# Editing an antibody Fv against an archaeal AP2 domain-containing protein

The target, an AP2 domain-containing protein from unclassified Euryarchaeota: MELGCGMRAMTVKGREYLYVWHYETRDGRRKQMYDYVGPAGDADARRRAGEALEAYTRRAVDEARRRLQASRIAAMAAGR

The starting Fv, numbered sequentially along each chain: VH: QVQLQESGAELVRPGASVKLSCKASGYDITDYLMNWVKQRPGQGLEWIGNIFSGMGIINYNQKFKDKATLTVDKSSNTAYIQLSSPTSEDSAVYYCTRTQFGLLYWGQGTTLTVSA VL: DIQLTQSPALMSASPGEKVTMTCSASSSVHFVYWYQQKPRSSPKPWIYLNTMLQSGVPARFSGSGSGTSYSLTISSMEAEDAATYYCQQVSGGTYTFGGGTKLELK

A model of the two together, with the target as the first chain:
């Protein structure tokens, strides 16, 4: 399973801009989305991006845990 | 130190176009998403739109698409909002903000009064 | 597209009381941000990324929630906490604010 978030840089007119990418579900489809962080030289923006990456990752882990629990309940309900 | 200095209070007649300014210091305004937010007396916050001039991106709230025009002047490090055909409904405090990863840092606000 | 509904619109609390206010989204959002606004002042960043306290925010404040349901909690009300609190989200480059919860000192 893909983690579902990460950092990406984009250069425009000699300036490097940082993004956090992550996935959202839109109209029943999973789409990669970008959150703007700031220019590469902004250390505070990078720190907040690290906090967001941790938060996205925790959400992905929680979702995986919920799906596993649902699967276990469904298997037990099938009468085995 | 990052600061947003908005223009002073404005009193305008109905229909006279008005342009409010937000001068940024301590950072390059073209490197960040700048938002404008409206707050009428005793009411909540309304997002008008934003501009990321370094990337050539402008987004508007549909409610304000025909009312507000957002621009940035690179040489003066200043963001602008122009309000067309103001009415008393446009009397409010207008805030500029700088986005830092979804979080908004606010200027002091500009009070616009559209006379009756 | 995403609407944020804050509840209650107005509340009072005595010093020392626990305060909880809510922010409900019309559809699932990733992050909610909170601002404190006092009269004649601009909003101040308060809580970001659902749970993170902005520098200088007292430890009695906390944020929680996920999906469509978020809350701001003050473990023990103090007089300086009387203010209006706004929640905010951003999705697809567009911003939405809740209607605000005005917290008064009883």
């Amino acid at each position: 399973m893909e983690l579902g978030c990460g950092m990406r840089a984009m250069t425009v007119k000699g300036r490097e801009y940082l993004y956090v990418w992550h996935y959202e579900t839109r109209d029943g489809r999973r789409k990669q989305m970008y959150d703007y962080v700031g220019p590469a030289g902004d250390a505070d923006a990078r720190r907040r991006a690290g906090e967001a990456l941790e938060a996205y990752t925790r959400r992905a882990v929680d979702e995986a845990r919920r799906r596993l629990q649902a699967s276990r309940i469904a298997a037990m309900a099938a009468g085995r | 130190q990052v600061q947003l200095q908005e223009s002073g209070a404005e009193l305008v007649r109905p229909g006279a176009s008005v342009k409010l300014s937000c001068k940024a210091s301590g950072y390059d305004i073209t490197d960040y998403l700048m938002n404008w937010v409206k707050q009428r007396p005793g009411q909540g916050l309304e997002w008008i739109g934003n501009i990321f001039s370094g990337m050539g991106i402008i987004n508007y709230n549909q409610k304000f698409k025909d009312k507000a025009t957002l621009t940035v002047d690179k040489s003066s490090n200043t963001a602008y909002i122009q309000l067309s055909s103001p009415t008393s409904e446009d009397s409010a405090v207008y805030y500029c903000t700088r986005t830092q990863f979804g979080l908004l840092y606010w200027g002091q606000g500009t009070t616009l009064t559209v006379s009756a | 597209d995403i609407q944020l509904t804050q509840s209650p619109a107005l509340m009072s609390a005595s010093p020392g009381e626990k305060v909880t206010m809510t922010c409900s989204a019309s559809s699932s959002v990733h992050f909610v941000y909170w601002y404190q606004q006092k009269p004649r002042s601009s909003p101040k960043p308060w809580i970001y990324l659902n749970t993170m306290l902005q520098s200088g925010v007292p430890a009695r404040f906390s944020g929680s929630g996920s999906g469509t349901s978020y809350s701001l909690t003050i473990s023990s009300m103090e007089a300086e906490d009387a203010a209006t609190y706004y929640c905010q989200q951003v999705s697809g480059g567009t911003y939405t604010f809740g209607g605000g919860t005005k917290l008064e000192l009883k």

The site spans target strands carrying R15, Y17, E24 and Y36, a loop carrying D42, and a helical face carrying R48, E51, Y56 and R59. All structures and binding outcomes here are computed, not measured. Each candidate is built from and compared with the working design, the best so far.

## 1. Heavy Y32R and light L49V

Heavy Y32, in CDR-H1, rests on target P39 and hydrogen-bonds to D42. Light L49, in CDR-L2, contacts target E51 and A52. Here the edits sharply lower predicted binding. No reliable pose emerges, so the cause is unclear.

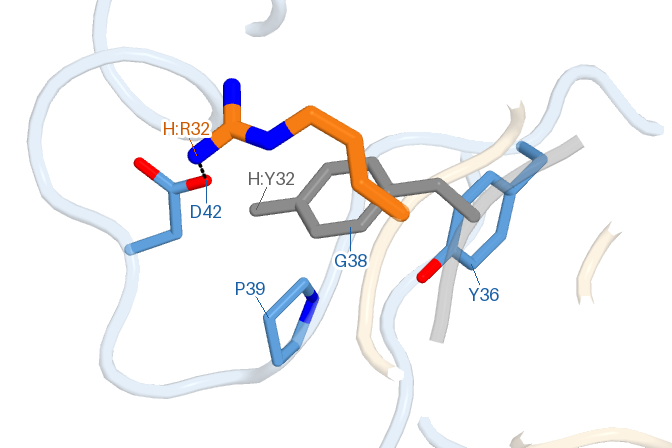
Heavy Y32R near target P39 and D42, with the old side chain gray, the new one orange and target residues blue. Throughout, dashed lines are the polar contacts of just the one model drawn; the discussion ignores those that don't recur across predictions.

## 2. Heavy D31M and light Y48H

Heavy D31 forms a salt bridge with target R15 and hydrogen-bonds to Y17. Light Y48, a framework residue, touches target R48 and E51. Against the working design, the modelled hold is far looser. The pose is uncertain, but methionine cannot replace the salt bridge, which may contribute.

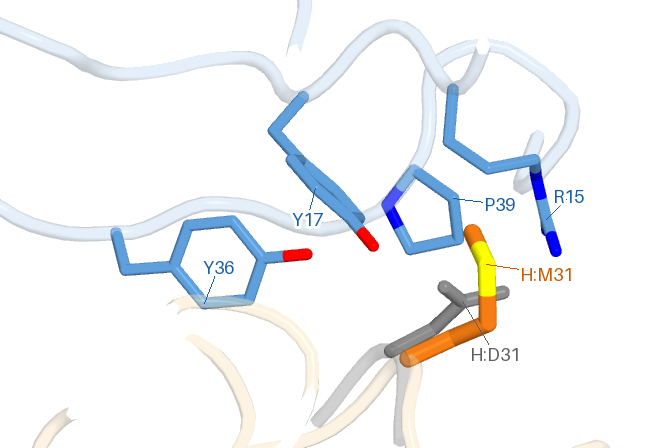
Heavy D31M, overlaid on the earlier pose, near target R15 and Y17.

## 3. Heavy F101L and Y105A

In CDR-H3, heavy F101 sits between target strand and helix residues, including V37, R48 and A52, while heavy Y105 hydrogen-bonds to R48. Predicted affinity is similar, and the working design stays. Leucine keeps only target V37 and R48, and alanine makes no lasting contact, so neither aromatic seems essential.

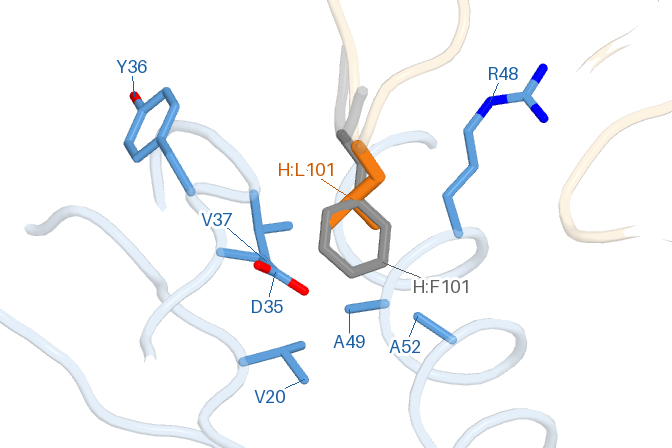
Heavy F101L near target V37, R48 and A52.

## 4. Heavy G54D and light M52L

Heavy G54, in CDR-H2, grazes target V12 and Y17, and light M52 contacts target E51. The pair is predicted to be unfavorable. Aspartate bonds to target R15 and Y17, leucine retains E51, and heavy Q100 loses target D42. The cost of stripping water from a charge may outweigh the new bonds.

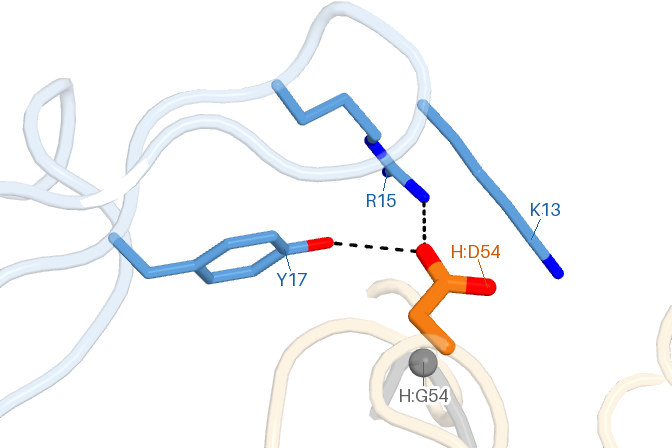
Heavy G54D near target R15 and Y17.

## 5. Heavy Y32H and M55W

Heavy Y32 holds target P39 and D42, while heavy M55 lies against target M10 and Y17. With these edits, expected affinity falls. Tryptophan covers target V12, Y17 and Y19, but the shorter histidine scarcely reaches P39 or D42, a plausible source of the loss.

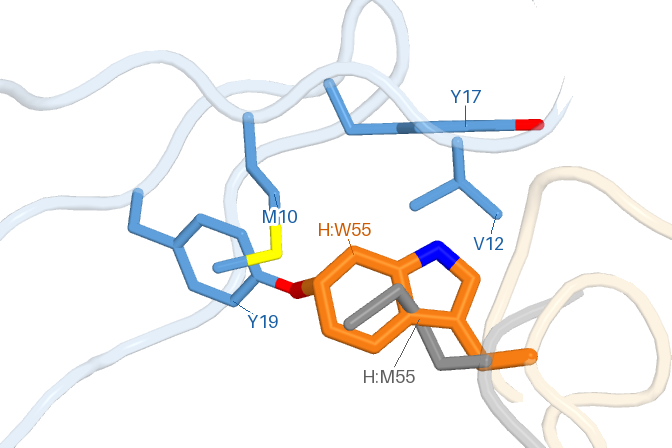
Heavy M55W near target V12, Y17 and Y19.

## 6. Heavy Y32M and G54S

These replace the tyrosine at target P39 and D42 and the glycine beside target Y17. Here predicted binding drops. Serine hydrogen-bonds to Y17, but methionine finds no stable partner. Tyrosine's combination of ring and hydroxyl appears hard to replace.

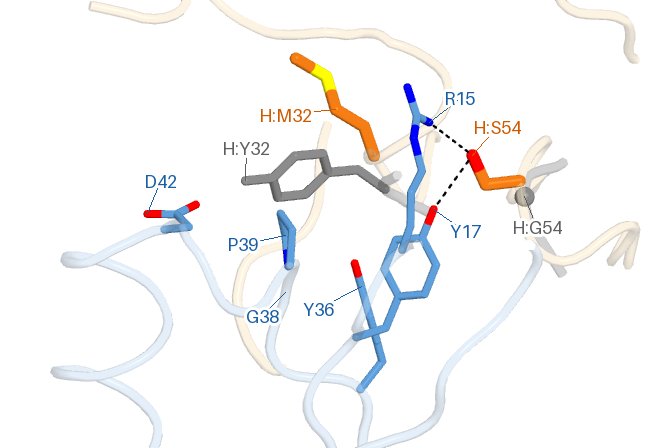
Heavy Y32M and G54S near target Y17, P39 and D42.

## 7. Heavy F101K and light F31Q

Heavy F101 lies by target V37 and R48, and light F31, in CDR-L1, covers target A52, A55 and Y56. The modelled hold is much looser than the working design's. There is no trustworthy pose, though lysine near an arginine and glutamine on a nonpolar patch could both hurt.

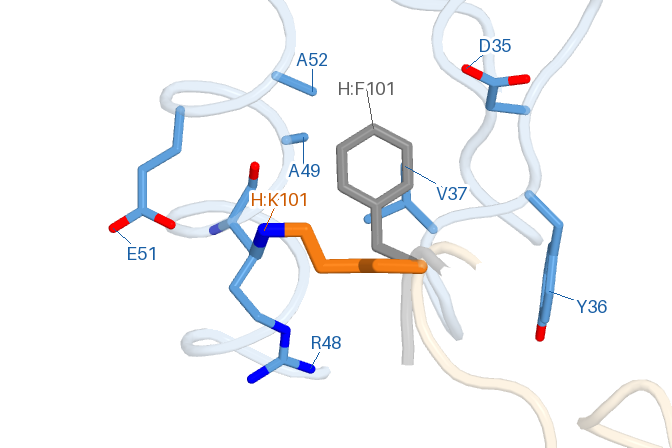
Heavy F101K near target D35, V37 and R48.

## 8. Heavy D31Y and Y32P

These neighbors normally engage target R15, Y17, P39 and D42. Predicted affinity is far lower, with no dependable pose. Both sets of side-chain bonds are presumably lost, and proline may also distort the loop.

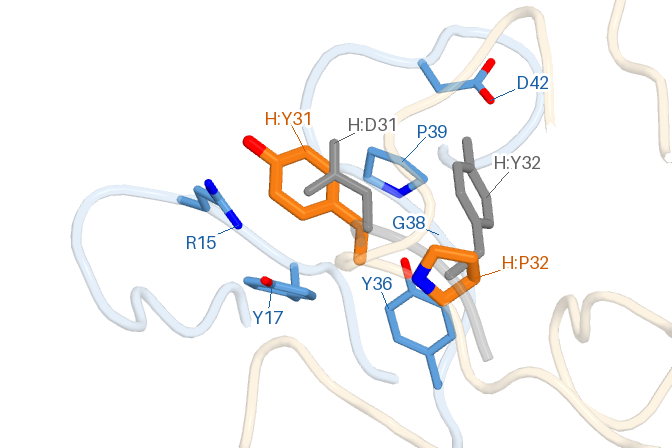
Heavy D31Y and Y32P near target R15, Y17, P39 and D42.

## 9. Heavy F101G and light H30G

Heavy F101 sits between the target's strands and helix. Light H30 touches target H22 and Y56 and hydrogen-bonds to E24 and R59. The pair is predicted to be favorable and becomes the working design.

The glycines make little contact, but heavy L33 now meets target Y36, and light S28 bonds to target E24 and R26. Removing bulk may let neighboring residues settle against the target, though the edits' shares cannot be separated.

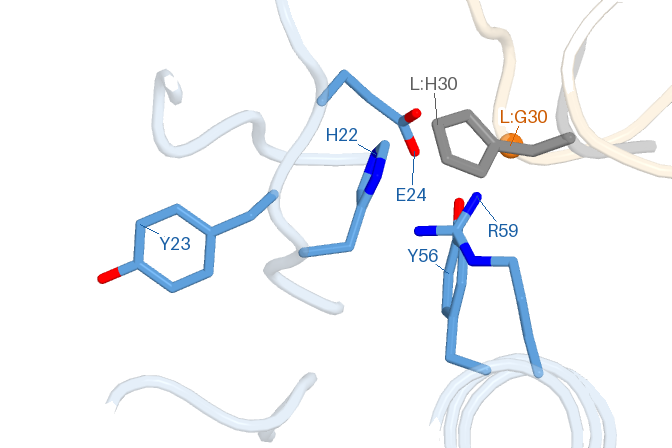
Light H30G near target H22, E24, Y56 and R59.

## 10. Heavy D28W and D31P

Both CDR-H1 aspartates form salt bridges with target R15. With these edits, computed affinity falls. The pose shifts: tryptophan meets target K13, proline lies on Y17 and Y36, and heavy Y32 leaves target P39 and D42. The acidic pairing probably helps position the loop.

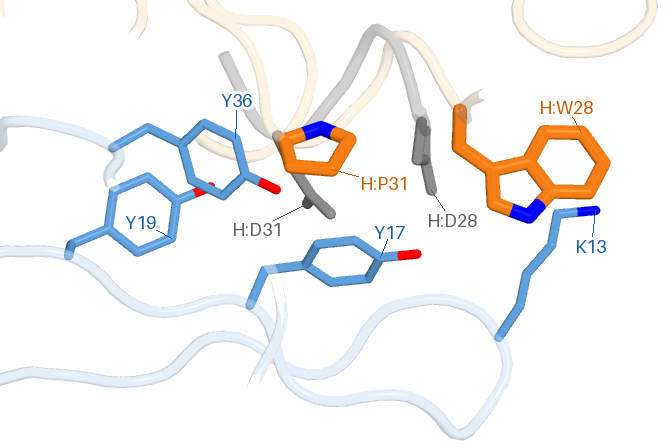
Heavy D31P and D28W near target K13, Y17 and Y36, with the old binder overlaid on the new pose.

## 11. Heavy Q100N and light F31L

Heavy Q100 leans on target R48, and light F31 on target A52, A55 and Y56. Here predicted binding rises, and both edits carry forward. Asparagine keeps R48, leucine keeps Y56, and heavy Y32 adds target G38, although heavy D31 loses target Y17. Smaller side chains may fit better, but the contacts do not clearly explain the gain.

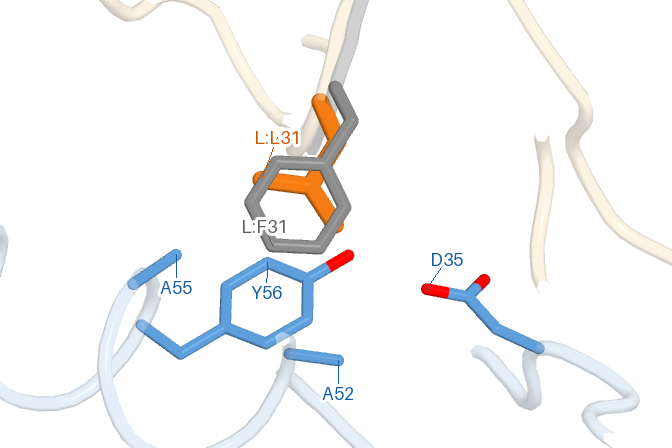
Light F31L near target A52, A55 and Y56.

## 12. Light S27K and G30N

Light S27 touches target R26, while light G30 only brushes target H22, E24, Y56 and R59. The modelled hold is looser than the working design's. Asparagine hydrogen-bonds to target H22 and R59, but light S28 loses target E24. Lysine also brings positive charge beside R26, so repulsion may contribute.

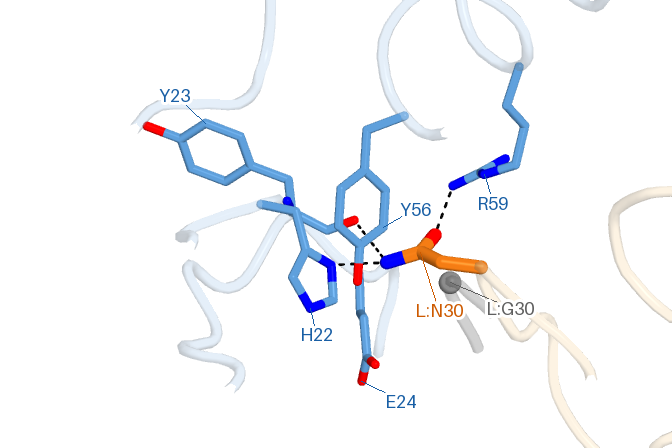
Light G30N near target H22, E24, Y56 and R59.

## 13. Light G30D and Y48Q

Light G30 makes only glancing contact around target H22, as light Y48 now does at target R48 and E51. Predicted affinity is lower. Aspartate bonds to H22, glutamine hardly reaches E51, and light S28 again loses target E24. A side chain at light 30 may disturb the loop's fit.

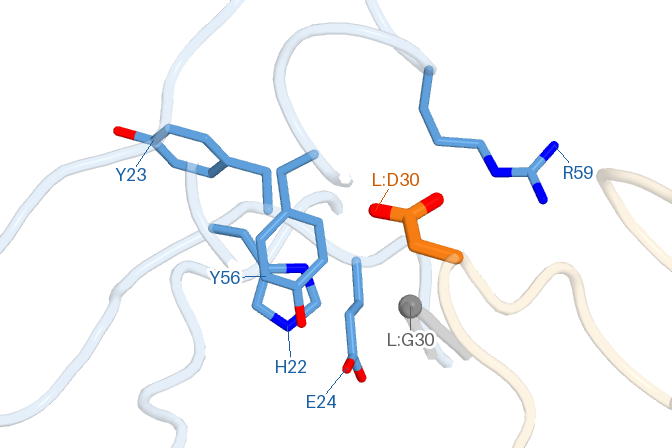
Light G30D near target H22, E24, Y56 and R59.

## 14. Heavy D31L and Y32N

Heavy D31 pairs with target R15, and heavy Y32 engages target G38, P39 and D42. The edits are predicted to be unfavorable. The pose moves, both new residues settle on target Y36, and heavy D28 loses R15 too. Fresh packing apparently cannot replace the original polar anchors.

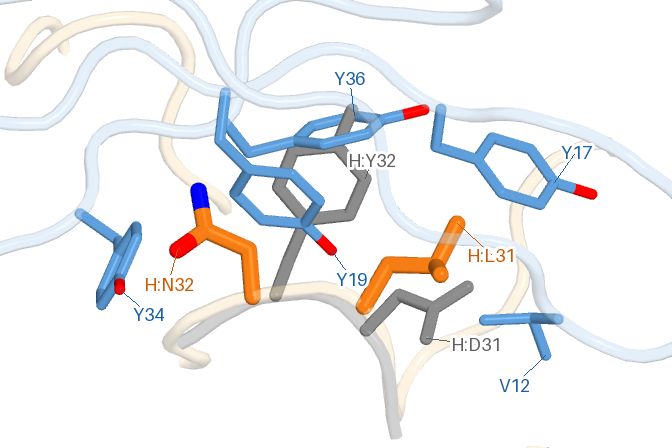
Heavy D31L and Y32N near target V12, Y17 and Y36, with the old binder overlaid on the new pose.

## 15. Heavy F52W and light Y48K

Heavy F52 contacts target Y17 and Y36, while light Y48 skims target R48 and E51. Expected affinity stays where it is, and neither edit is kept. Tryptophan touches the same tyrosines and lysine forms a salt bridge with E51, but heavy L33 loses target Y36. These changes may cancel.

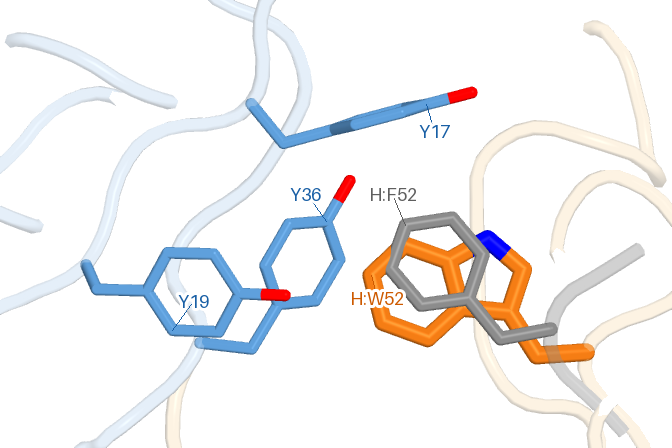
Heavy F52W near target Y17, Y19 and Y36.

## 16. Heavy G54S and light S27N

Heavy G54 sits beside target V12 and Y17, and light S27 against target R26. Here predicted binding holds steady, leaving the working design unchanged. Serine hydrogen-bonds to Y17 and asparagine retains R26. Serine's apparent tolerance suggests that heavy Y32M drives the loss in candidate 6, although the backgrounds differ.

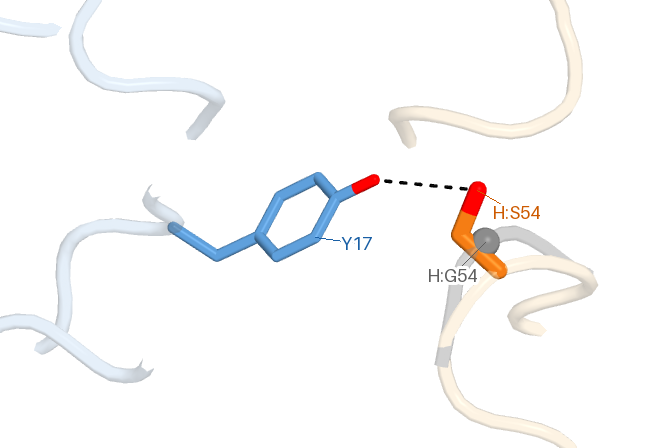
Heavy G54S near target Y17.

## 17. Heavy G54V and light G92N

Heavy G54 just reaches target V12 and Y17, and light G92, in CDR-L3, just reaches target M33 and Y34. The modelled hold is firmer than the working design's, so both edits are kept. Valine nestles against V12 and Y17, asparagine hydrogen-bonds to the Y34 backbone, and heavy D31 regains target Y17. Either edit could help by filling unused space with suitable chemistry.

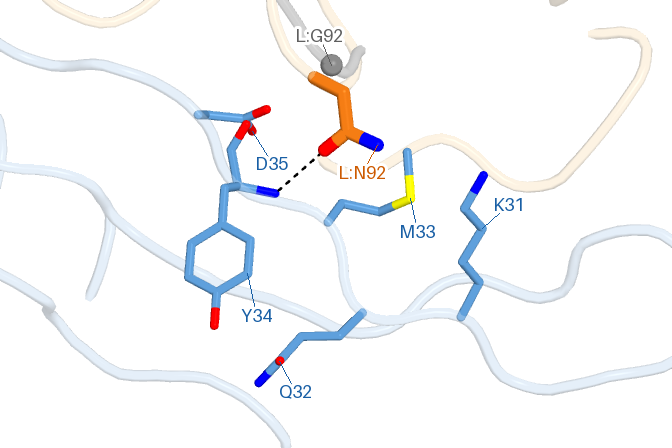
Light G92N near target M33 and Y34.

## The resulting design

Candidate 17 is the best overall, with a confidently modelled interface and far better predicted binding than the start. It carries heavy G54V, Q100N and F101G with light H30G, F31L and G92N.

Its sequence: VH: QVQLQESGAELVRPGASVKLSCKASGYDITDYLMNWVKQRPGQGLEWIGNIFSVMGIINYNQKFKDKATLTVDKSSNTAYIQLSSPTSEDSAVYYCTRTNGGLLYWGQGTTLTVSA VL: DIQLTQSPALMSASPGEKVTMTCSASSSVGLVYWYQQKPRSSPKPWIYLNTMLQSGVPARFSGSGSGTSYSLTISSMEAEDAATYYCQQVSNGTYTFGGGTKLELK

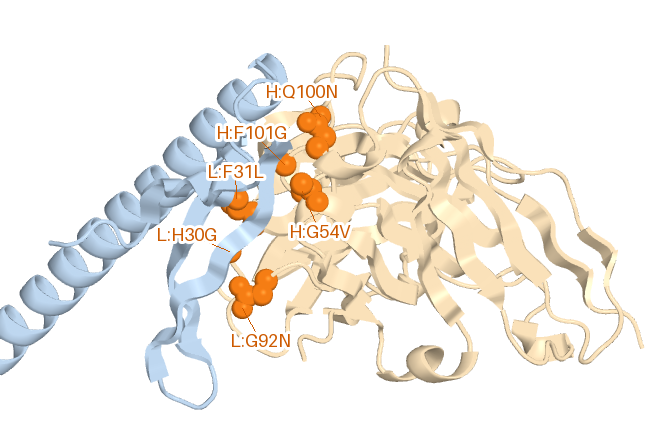
The final complex, with the target pale blue, the binder pale orange and side chains that differ from the start as orange spheres.

## What this target wants

The edits all come in pairs, so individual preferences are inferences. The predictions favor keeping aspartate at heavy 31 for target R15 and Y17, and tyrosine at heavy 32 for target P39 and D42. Every candidate that replaces either fares worse.

They also favor nonpolar packing: heavy V54 and M55 on target V12 and Y17, heavy L33 and F52 on target Y36, and light L31 on target A55 and Y56. Small polar residues suit the remaining spots, with heavy N100 against target R48, light S28 bonding to target E24, and light N92 to the target Y34 backbone.

Glycine is favored at heavy 101 and light 30. In the final model, heavy G101 bonds backbone to backbone with target V37, and light V29, next to G30, offers its backbone to target R59.

The predictions argue against lysine near target R26 or at heavy 101, aspartate at heavy 54, and refilling light 30 with asparagine or aspartate. Extra contacts alone do not guarantee better predicted binding.